Side-chain replacements in an antibody Fv against a histidine kinase domain

A phenylalanine lay on a helical surface of the target, one turn from a valine on one side and a glutamate on the other. The target was a signal transduction histidine kinase dimerisation/phosphoacceptor domain-containing protein from Silvanigrellales, possibly represented by just one domain. All structures and binding outcomes described here were computational predictions, and none came from an assay.

Target sequence: MADQQTPEVIVNMVSLHLRELIHDVNNALFVAKGFLEELNEDTQGKRYMDPSFDHENFSDMVATINRNVEKIDQNLIKLRKFAKEDIFDKTGVPRPT

Starting Fv, heavy and light variable domains: VH: QVQLQESGPGLVKPSETLSLTCTVSGFSVSRYMLHWVRQAPGKGLEWLGVITRRGKTFYNTPFTSRLTISVDTSKNQFSLKLSSVTAADTAVYYCARIRGTYFDHWGQGTLVTVSS VL: EIVLTQSPDFQSVTPKEKVTITCRASQSVSSYLHWYQQKPDQSPKLLIKHASTLLSGIPSRFSGSGSGTDFTLTINSLEAEDAATYYCQQYEDVPITFGQGTKLEIK

Predicted starting complex, target first:
């Protein structure tokens, strides 16, 4: 009796999972876009040619962008798999027309 | 020589706005991003937010409705406003310079007490 | 949000002993985990960047190790001036988070 899942409970669980995936994508996108904007500032006027240019900082920003783009890609793979799941048969929720 | 120094009122009344300035020397705010971090007495470090060199902001979730971070590149200054303060906002406030993913320089911090 | 959990919260230590502090991340931060020392009434000071790279001017008795989710700060022969609170920090994700801190006291 306590383990019965209603359509409303299942829809809420799906909604929470989707919100978590969207949140994770948005955070990774914020980090990647933020560092990319900073890299763009560093390339203006060829600042990277200045002998005092902080190449280690630049490299760390690039590495961080790459890791966050990979996180976005992994979350999109999860979303794609989730979108192929046939929840209508599992829940009895009517299919959209 | 890189230096950051926070300044502002040490005492703020509840419901008012806390306002701080970070004055920077030894580098330009146009080359490095600055973040605000605070520490309640006897507690750990709490990240507040950042403004990018293009004026885009990110605030930690509890502060999104109350926090404003700004930069004045002509004065080499970095500012924080926190509205509607309560006793829970009593803390030492730091400005800190990010380099890659770590903070390489911190201001000395300024204590702000929220009290009647 | 990536939660960083340090252990222990507090440790009282005899000089010249080895101290080990751990930091566990709720999600991988690769090697991008950083350690700070904060002495009473002072601002934090960066000790170790990228899990294991010791900053210039930091005594060699400090070392760091780990990657992914499990990280360790080691003080091989504790000195009296090492009494402080130690924090780990990540910026793999926003918000930036710190561990809750580990306070070391000297016996």
């Amino acid at each position: 009796m306590a383990d019965q899942q209603t359509p409303e409970v299942i829809v809420n669980m799906v909604s929470l999972h989707l919100r978590e995936l969207i949140h994770d994508v948005n955070n990774a996108l914020f980090v990647a876009k933020g560092f990319l904007e900073e890299l763009n500032e560093d390339t203006q006027g060829k600042r990277y040619m200045d002998p005092s240019f902080d190449h280690e900082n630049f490299s760390d920003m690039v590495a961080t962008i790459n890791r966050n783009v990979e996180k976005i890609d992994q979350n999109l793979i999860k979303l794609r798999k989730f979108a192929k799941e046939d929840i209508f048969d599992k829940t009895g929720v009517p299919r959209p027309t | 020589q890189v230096q950051l120094q926070e300044s502002g009122p040490g005492l703020v009344k509840p419901s008012e706005t806390l306002s701080l300035t970070c004055t920077v020397s030894g580098f330009s705010v146009s080359r490095y991003m600055l973040h605000w971090v605070r520490q309640a007495p006897g507690k750990g470090l709490e990240w507040l937010g950042v403004i990018t060199r293009r004026g885009k902001t990110f605030y930690n979730t509890p502060f999104t409705s109350r926090l404003t971070i700004s930069v004045d590149t002509s004065k080499n200054q970095f500012s924080l406003k926190l509205s509607s303060v309560t006793a829970a906002d009593t803390a030492v406030y730091y400005c800190a310079r990010i380099r890659g993913t770590y903070f390489d320089h911190w201001g000395q911090g300024t204590l702000v007490t929220v009290s009647s | 949000e990536i939660v960083l959990t340090q252990s222990p919260d507090f440790q009282s230590v005899t000089p010249k002993e080895k101290v080990t502090i751990t930091c566990r991340a709720s999600q991988s931060v690769s090697s991008y985990l950083h350690w700070y020392q904060q002495k009473p009434d002072q601002s934090p000071k960066l000790l170790i960047k990228h899990a294991s790279t010791l900053l210039s001017g930091i005594p060699s008795r400090f070392s760091g190790s780990g990657s992914g989710t499990d990280f360790t700060l080691t003080i091989n022969s504790l000195e009296a001036e090492d009494a402080a609170t130690y924090y780990c920090q990540q910026y793999e994700d926003v918000p930036i988070t710190f561990g809750q801190g580990t306070k070391l006291e000297i016996k």

Numbering ran sequentially along each chain, without an antibody numbering scheme. Binder residues are marked heavy or light, and all others belong to the target. A script chose the replacements, and each variant was compared with the parent, the best design up to that point. The starting Fv had no reliably predicted position on the target, so its contacts were unknown.

The first variant changed E to D at position 92 of the light chain, shortening an acidic side chain in CDR-L3. The modelled interaction got weaker, and the replacement was dropped. The variant could not be placed reliably either, so no contact explained the loss.

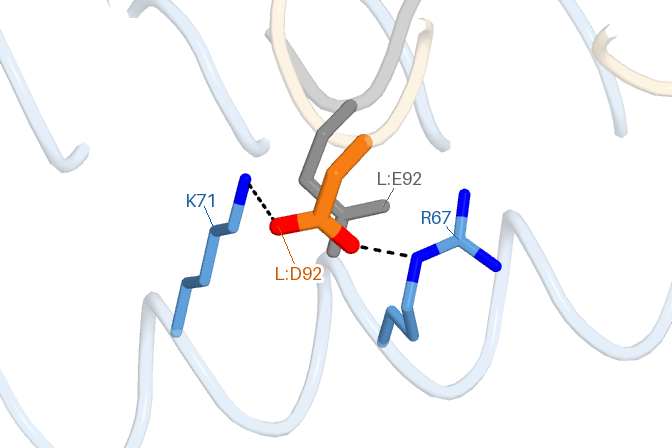
Light E to D at position 92 is shown with target R67 and K71, with the old side chain gray, the new one orange and target residues blue. Dashes in these pictures mark polar contacts in a single prediction; the text follows the consensus of the predictions, so the two can differ.

In CDR-L1, Y to E at light position 32 exchanged an aromatic ring of unknown contacts for a negative charge. This weakened the modelled interaction, and the tyrosine stayed. The binding geometry remained uncertain.

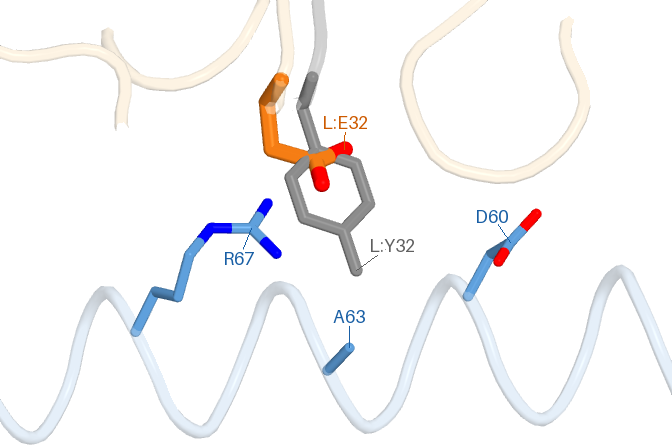
Light Y to E at position 32 is shown with target D60, A63 and R67.

R to Y at heavy position 53 put a neutral aromatic group in place of a CDR-H2 arginine with no assigned partner. The predicted interaction was weaker than the parent's, and the arginine was retained. No dependable complex emerged to suggest why.

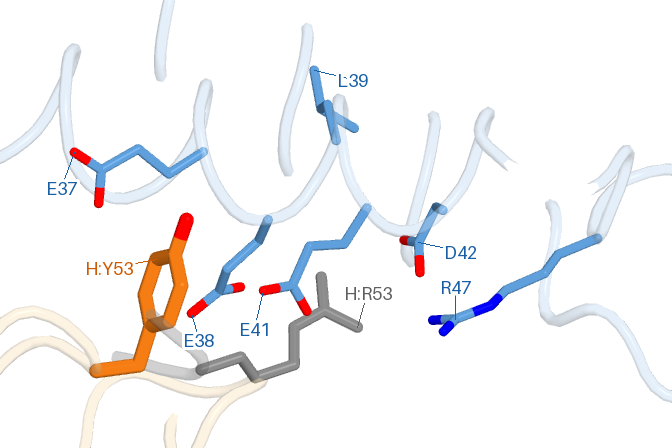
Heavy R to Y at position 53 is shown with target E37, E38, E41, D42 and R47.

Another variant changed Y to L at heavy position 32 in CDR-H1, trading the ring and hydroxyl for a branched aliphatic group. The parent stood, because the modelled interaction weakened. Neither residue could be assigned contacts.

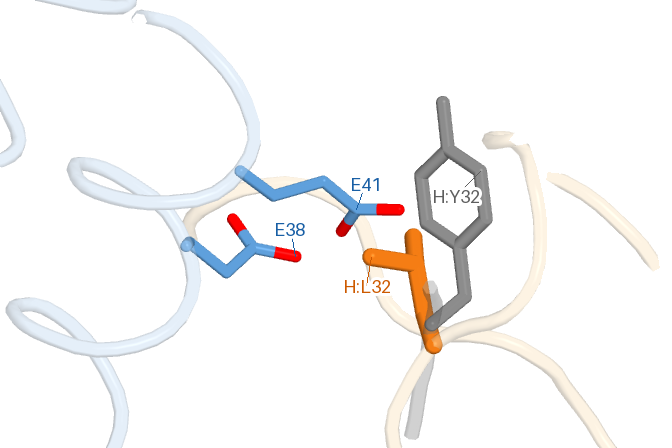
Heavy Y to L at position 32 is shown with target E38 and E41, with the old binder laid onto the new pose.

Two light-chain replacements came together, Y to K at position 32 and E to S at position 92, adding a positive charge to CDR-L1 and removing a negative one from CDR-L3. The computed interaction came out weaker, and both were discarded. With the placement still unresolved, neither could be singled out.

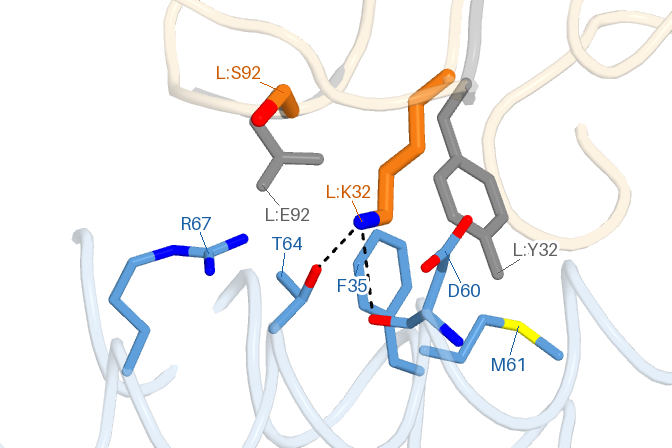
Light Y to K at position 32 and E to S at position 92 are shown with target F35, D60, M61, T64 and R67, with the old binder laid onto the new pose.

R to Y at heavy position 53 was then paired with F to W at heavy position 58, making CDR-H2 more aromatic. The pair gave a weaker modelled interaction and was not kept. There were no trustworthy contacts to compare.

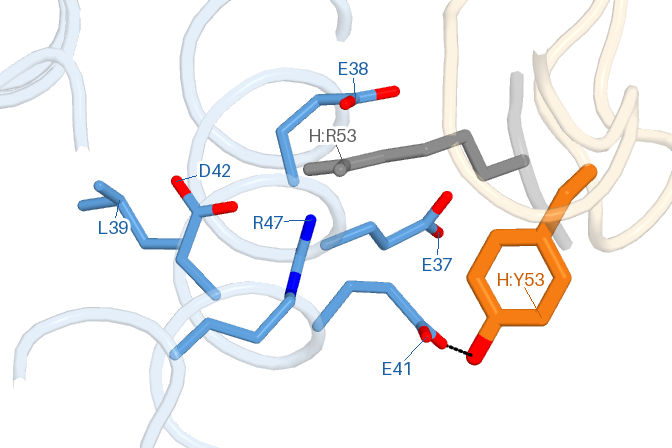
Heavy R to Y at position 53, from the paired variant, is shown with target E37, E38, E41, D42 and R47.

The next variant removed arginines from CDR-H2 and CDR-H3, through R to H at heavy position 54 and R to Q at heavy position 99. The predicted interaction weakened, so both arginines stayed. Losing positive charge might have been unhelpful against a surface rich in acids, but no reliable structure supported that inference.

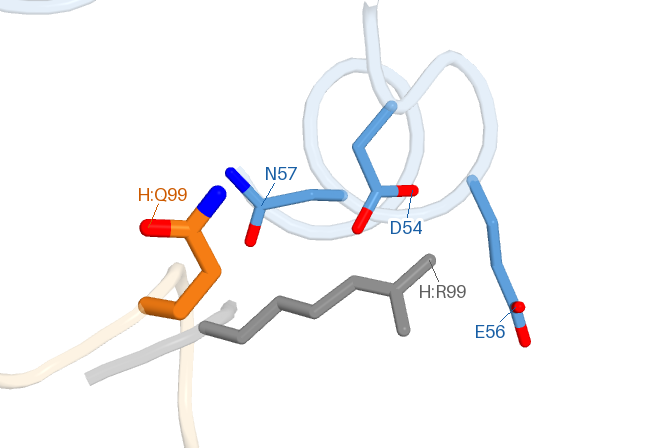
Heavy R to Q at position 99 is shown with target D54, E56 and N57.

Y to W at heavy position 32 enlarged the aromatic side chain in CDR-H1. As with leucine, the modelled interaction got weaker and the tyrosine was retained. The Fv's position was too uncertain to reveal a cause.

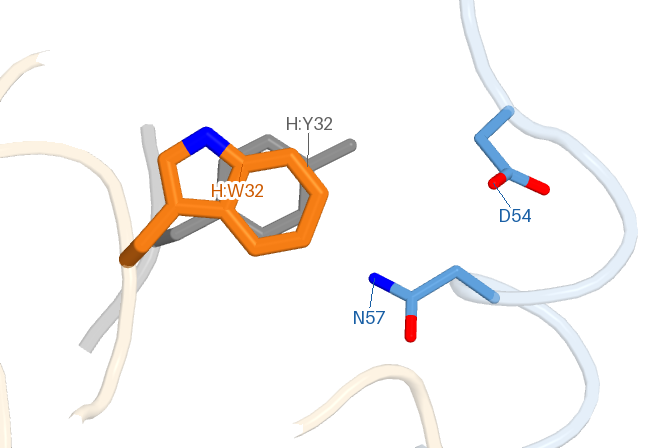
Heavy Y to W at position 32 is shown with target D54 and N57.

R to H at heavy position 54 was also tried alone, giving CDR-H2 a shorter, mostly neutral side chain. The result was a weaker computed interaction, and the parent was unchanged. Histidine was thus unfavorable here even without the replacement at heavy position 99, although its contacts remained unknown.

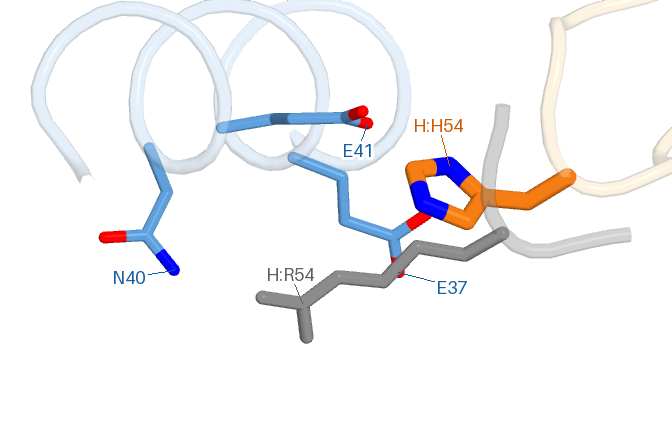
Heavy R to H at position 54 is shown with target E37, N40 and E41.

In CDR-H3, I to R at heavy position 98 put a long, positive side chain in place of a branched hydrophobic one with no assigned partner. The modelled interaction got much stronger, and this variant became the parent. The Fv now had a credible placement, in which heavy R98 lay against target F35 and formed a salt bridge with E38. Arginine probably suited this spot because it could both pack on an aromatic ring and pair with the acid one helical turn away.

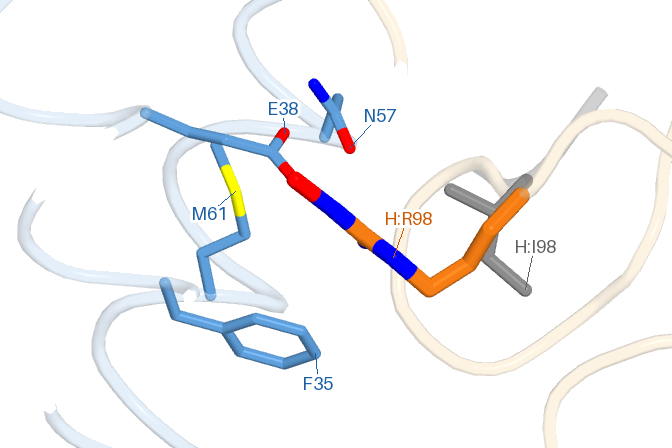
Heavy I to R at position 98 is shown with target F35, E38, N57 and M61.

The following variant combined R to E at heavy position 31 with R to M at heavy position 98. In the parent, heavy R31 of CDR-H1 sat near the like charge of target R47, while heavy R98 engaged F35 and E38. The predicted interaction became much weaker, and both replacements were dropped. The Fv could no longer be placed reliably. Methionine could offer packing but no salt bridge, which plausibly explained the loss, though the new glutamate may also have contributed.

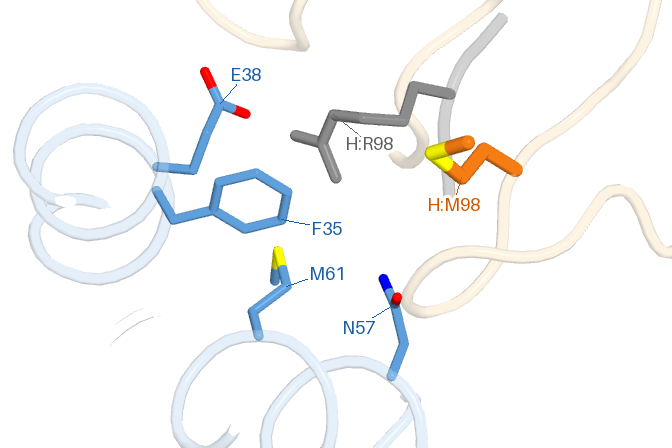
Heavy R to M at position 98 is shown with target F35, E38, N57 and M61.

Y to F at light position 91 removed the hydroxyl from a CDR-L3 ring that rested on target F35. This strengthened the modelled interaction and was carried forward. Light F91 packed against V31 as well as F35. Elsewhere, heavy M33 gained a backbone hydrogen bond to E38, and heavy R53 came to lie against E37. A purely nonpolar ring likely fitted the hydrophobic patch better, with no hydroxyl to bury.

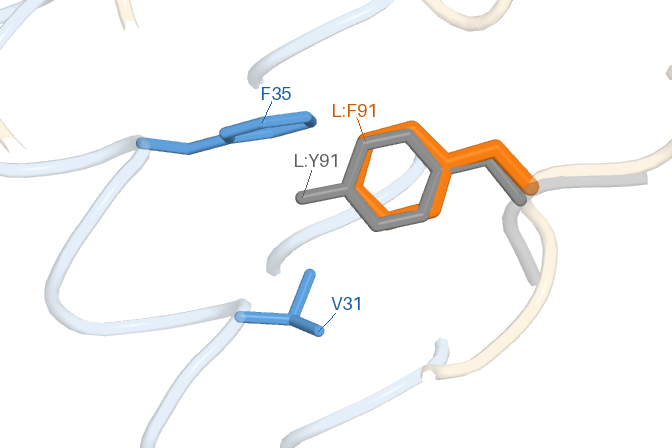
Light Y to F at position 91 is shown with target V31 and F35.

T to Y at heavy position 101 introduced a large ring where the CDR-H3 threonine only grazed target D60 and T64. The computed interaction was far weaker, so the threonine stayed. No dependable arrangement of the complex remained. Tyrosine may have been too bulky for the gap beside the helix, since slight contact need not mean spare room.

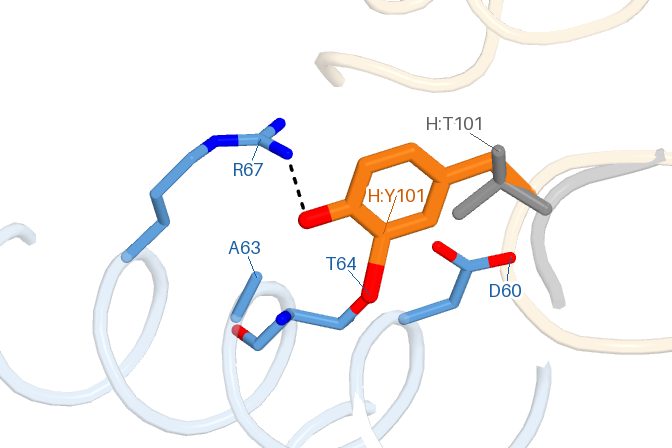
Heavy T to Y at position 101 is shown with target D60, A63, T64 and R67.

Two CDR-L3 neighbors changed together, E to D at light position 92 and D to S at light position 93. Light E92 had packed against target R67 and K71, with a salt bridge to R67 and a backbone hydrogen bond to K71, while light D93 had only brushed N27, N68 and K71. The modelled interaction got stronger, and the variant became the parent.

Light D92 formed salt bridges with both R67 and K71 and kept the backbone bond, and light S93 hydrogen bonded to K71. The Fv also shifted. Heavy S30 gained a backbone hydrogen bond to R47, and heavy R31 exchanged a salt bridge with D42 for one with D50 and a hydrogen bond to S52. Heavy M33 lost its packing on G34 and F35. Better pairing with K71 was a plausible reason for the gain, but neither replacement could take the credit alone. Aspartate by itself had weakened the predicted interaction of the starting Fv, so any benefit apparently depended on the serine or on the replacements already kept.

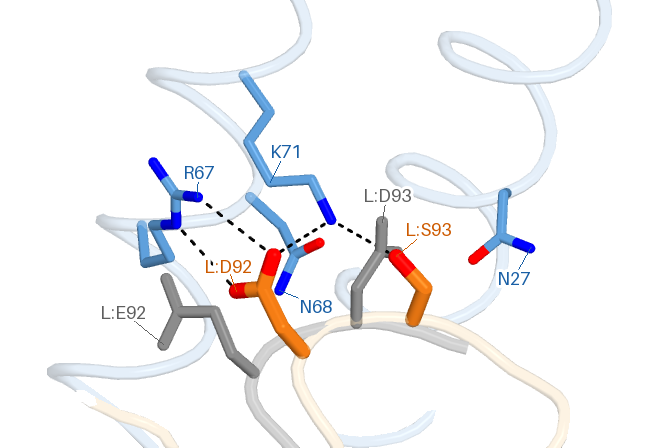
Light E to D at position 92 and D to S at position 93 are shown with target N27, R67, N68 and K71.

T to Q at heavy position 101 was combined with V to D at light position 29 in CDR-L1. In this parent, heavy T101 packed against target T64, and light V29 made only marginal contact with R67. The modelled interaction weakened greatly, and neither replacement was kept. Heavy Q101 hydrogen bonded to T64, but light D29 found no lasting partner. Light S30 lost its packing on R67, light Y32 its hydrogen bond to the A63 backbone, and light D92 its salt bridge with K71. The new charge may have disturbed CDR-L1, or the longer glutamine may have displaced the light chain from the helix; the two effects could not be separated.

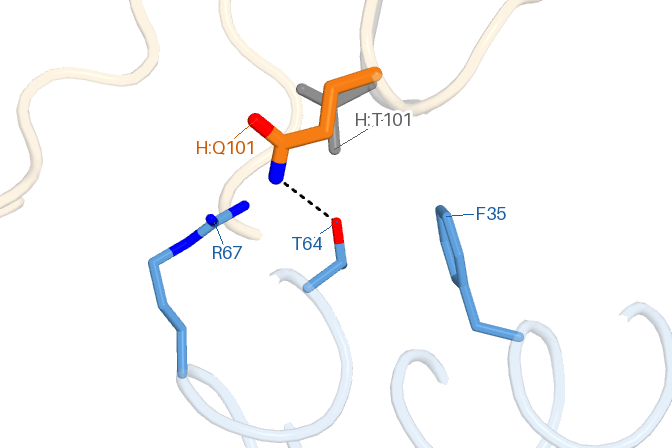
Heavy T to Q at position 101 is shown with target F35, T64 and R67.

The best design overall carried heavy R98 with light F91, D92 and S93. Its modelled interaction was much stronger than that of the starting Fv, and its interface was predicted with moderate confidence.

Final Fv: VH: QVQLQESGPGLVKPSETLSLTCTVSGFSVSRYMLHWVRQAPGKGLEWLGVITRRGKTFYNTPFTSRLTISVDTSKNQFSLKLSSVTAADTAVYYCARRRGTYFDHWGQGTLVTVSS VL: EIVLTQSPDFQSVTPKEKVTITCRASQSVSSYLHWYQQKPDQSPKLLIKHASTLLSGIPSRFSGSGSGTDFTLTINSLEAEDAATYYCQQFDSVPITFGQGTKLEIK

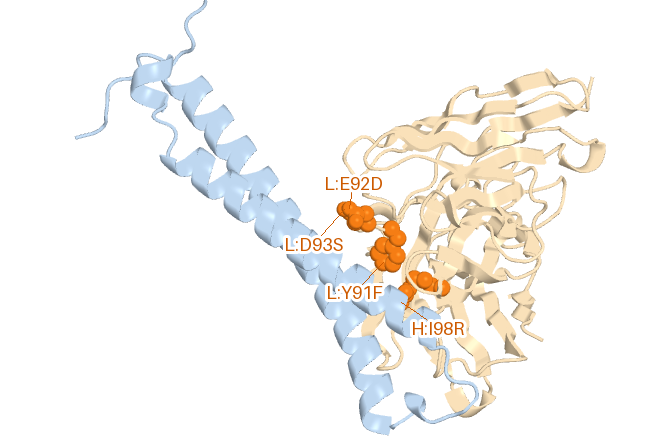
The whole final complex is shown with the target pale blue, the binder pale orange and the side chains that differ from the start as orange spheres.

The predictions favored a binder that covered target F35 and paired with the charges around it. The clearest preference was for arginine at heavy position 98, reaching both F35 and E38. A nonpolar ring at light position 91 suited V31 and F35, while light V94 and heavy F58 extended the packing to F30. At the basic edge formed by R67 and K71, the models favored a short acid at light position 92 together with a small, neutral hydrogen-bonding residue at light position 93.

The target's acids were met by positive side chains: heavy R53 at E41 and D42, heavy K56 at E37, heavy R31 at D50, heavy R99 at D54 and E56, and light K49 at E56. Most of these were not tested individually, but every variant that removed a heavy-chain arginine had a weaker predicted interaction. The predictions also favored keeping tyrosine at position 32 of both chains, though those comparisons lacked reliable structures. They argued against enlarging the threonine at heavy position 101 and, less clearly, against putting an acid at light position 29.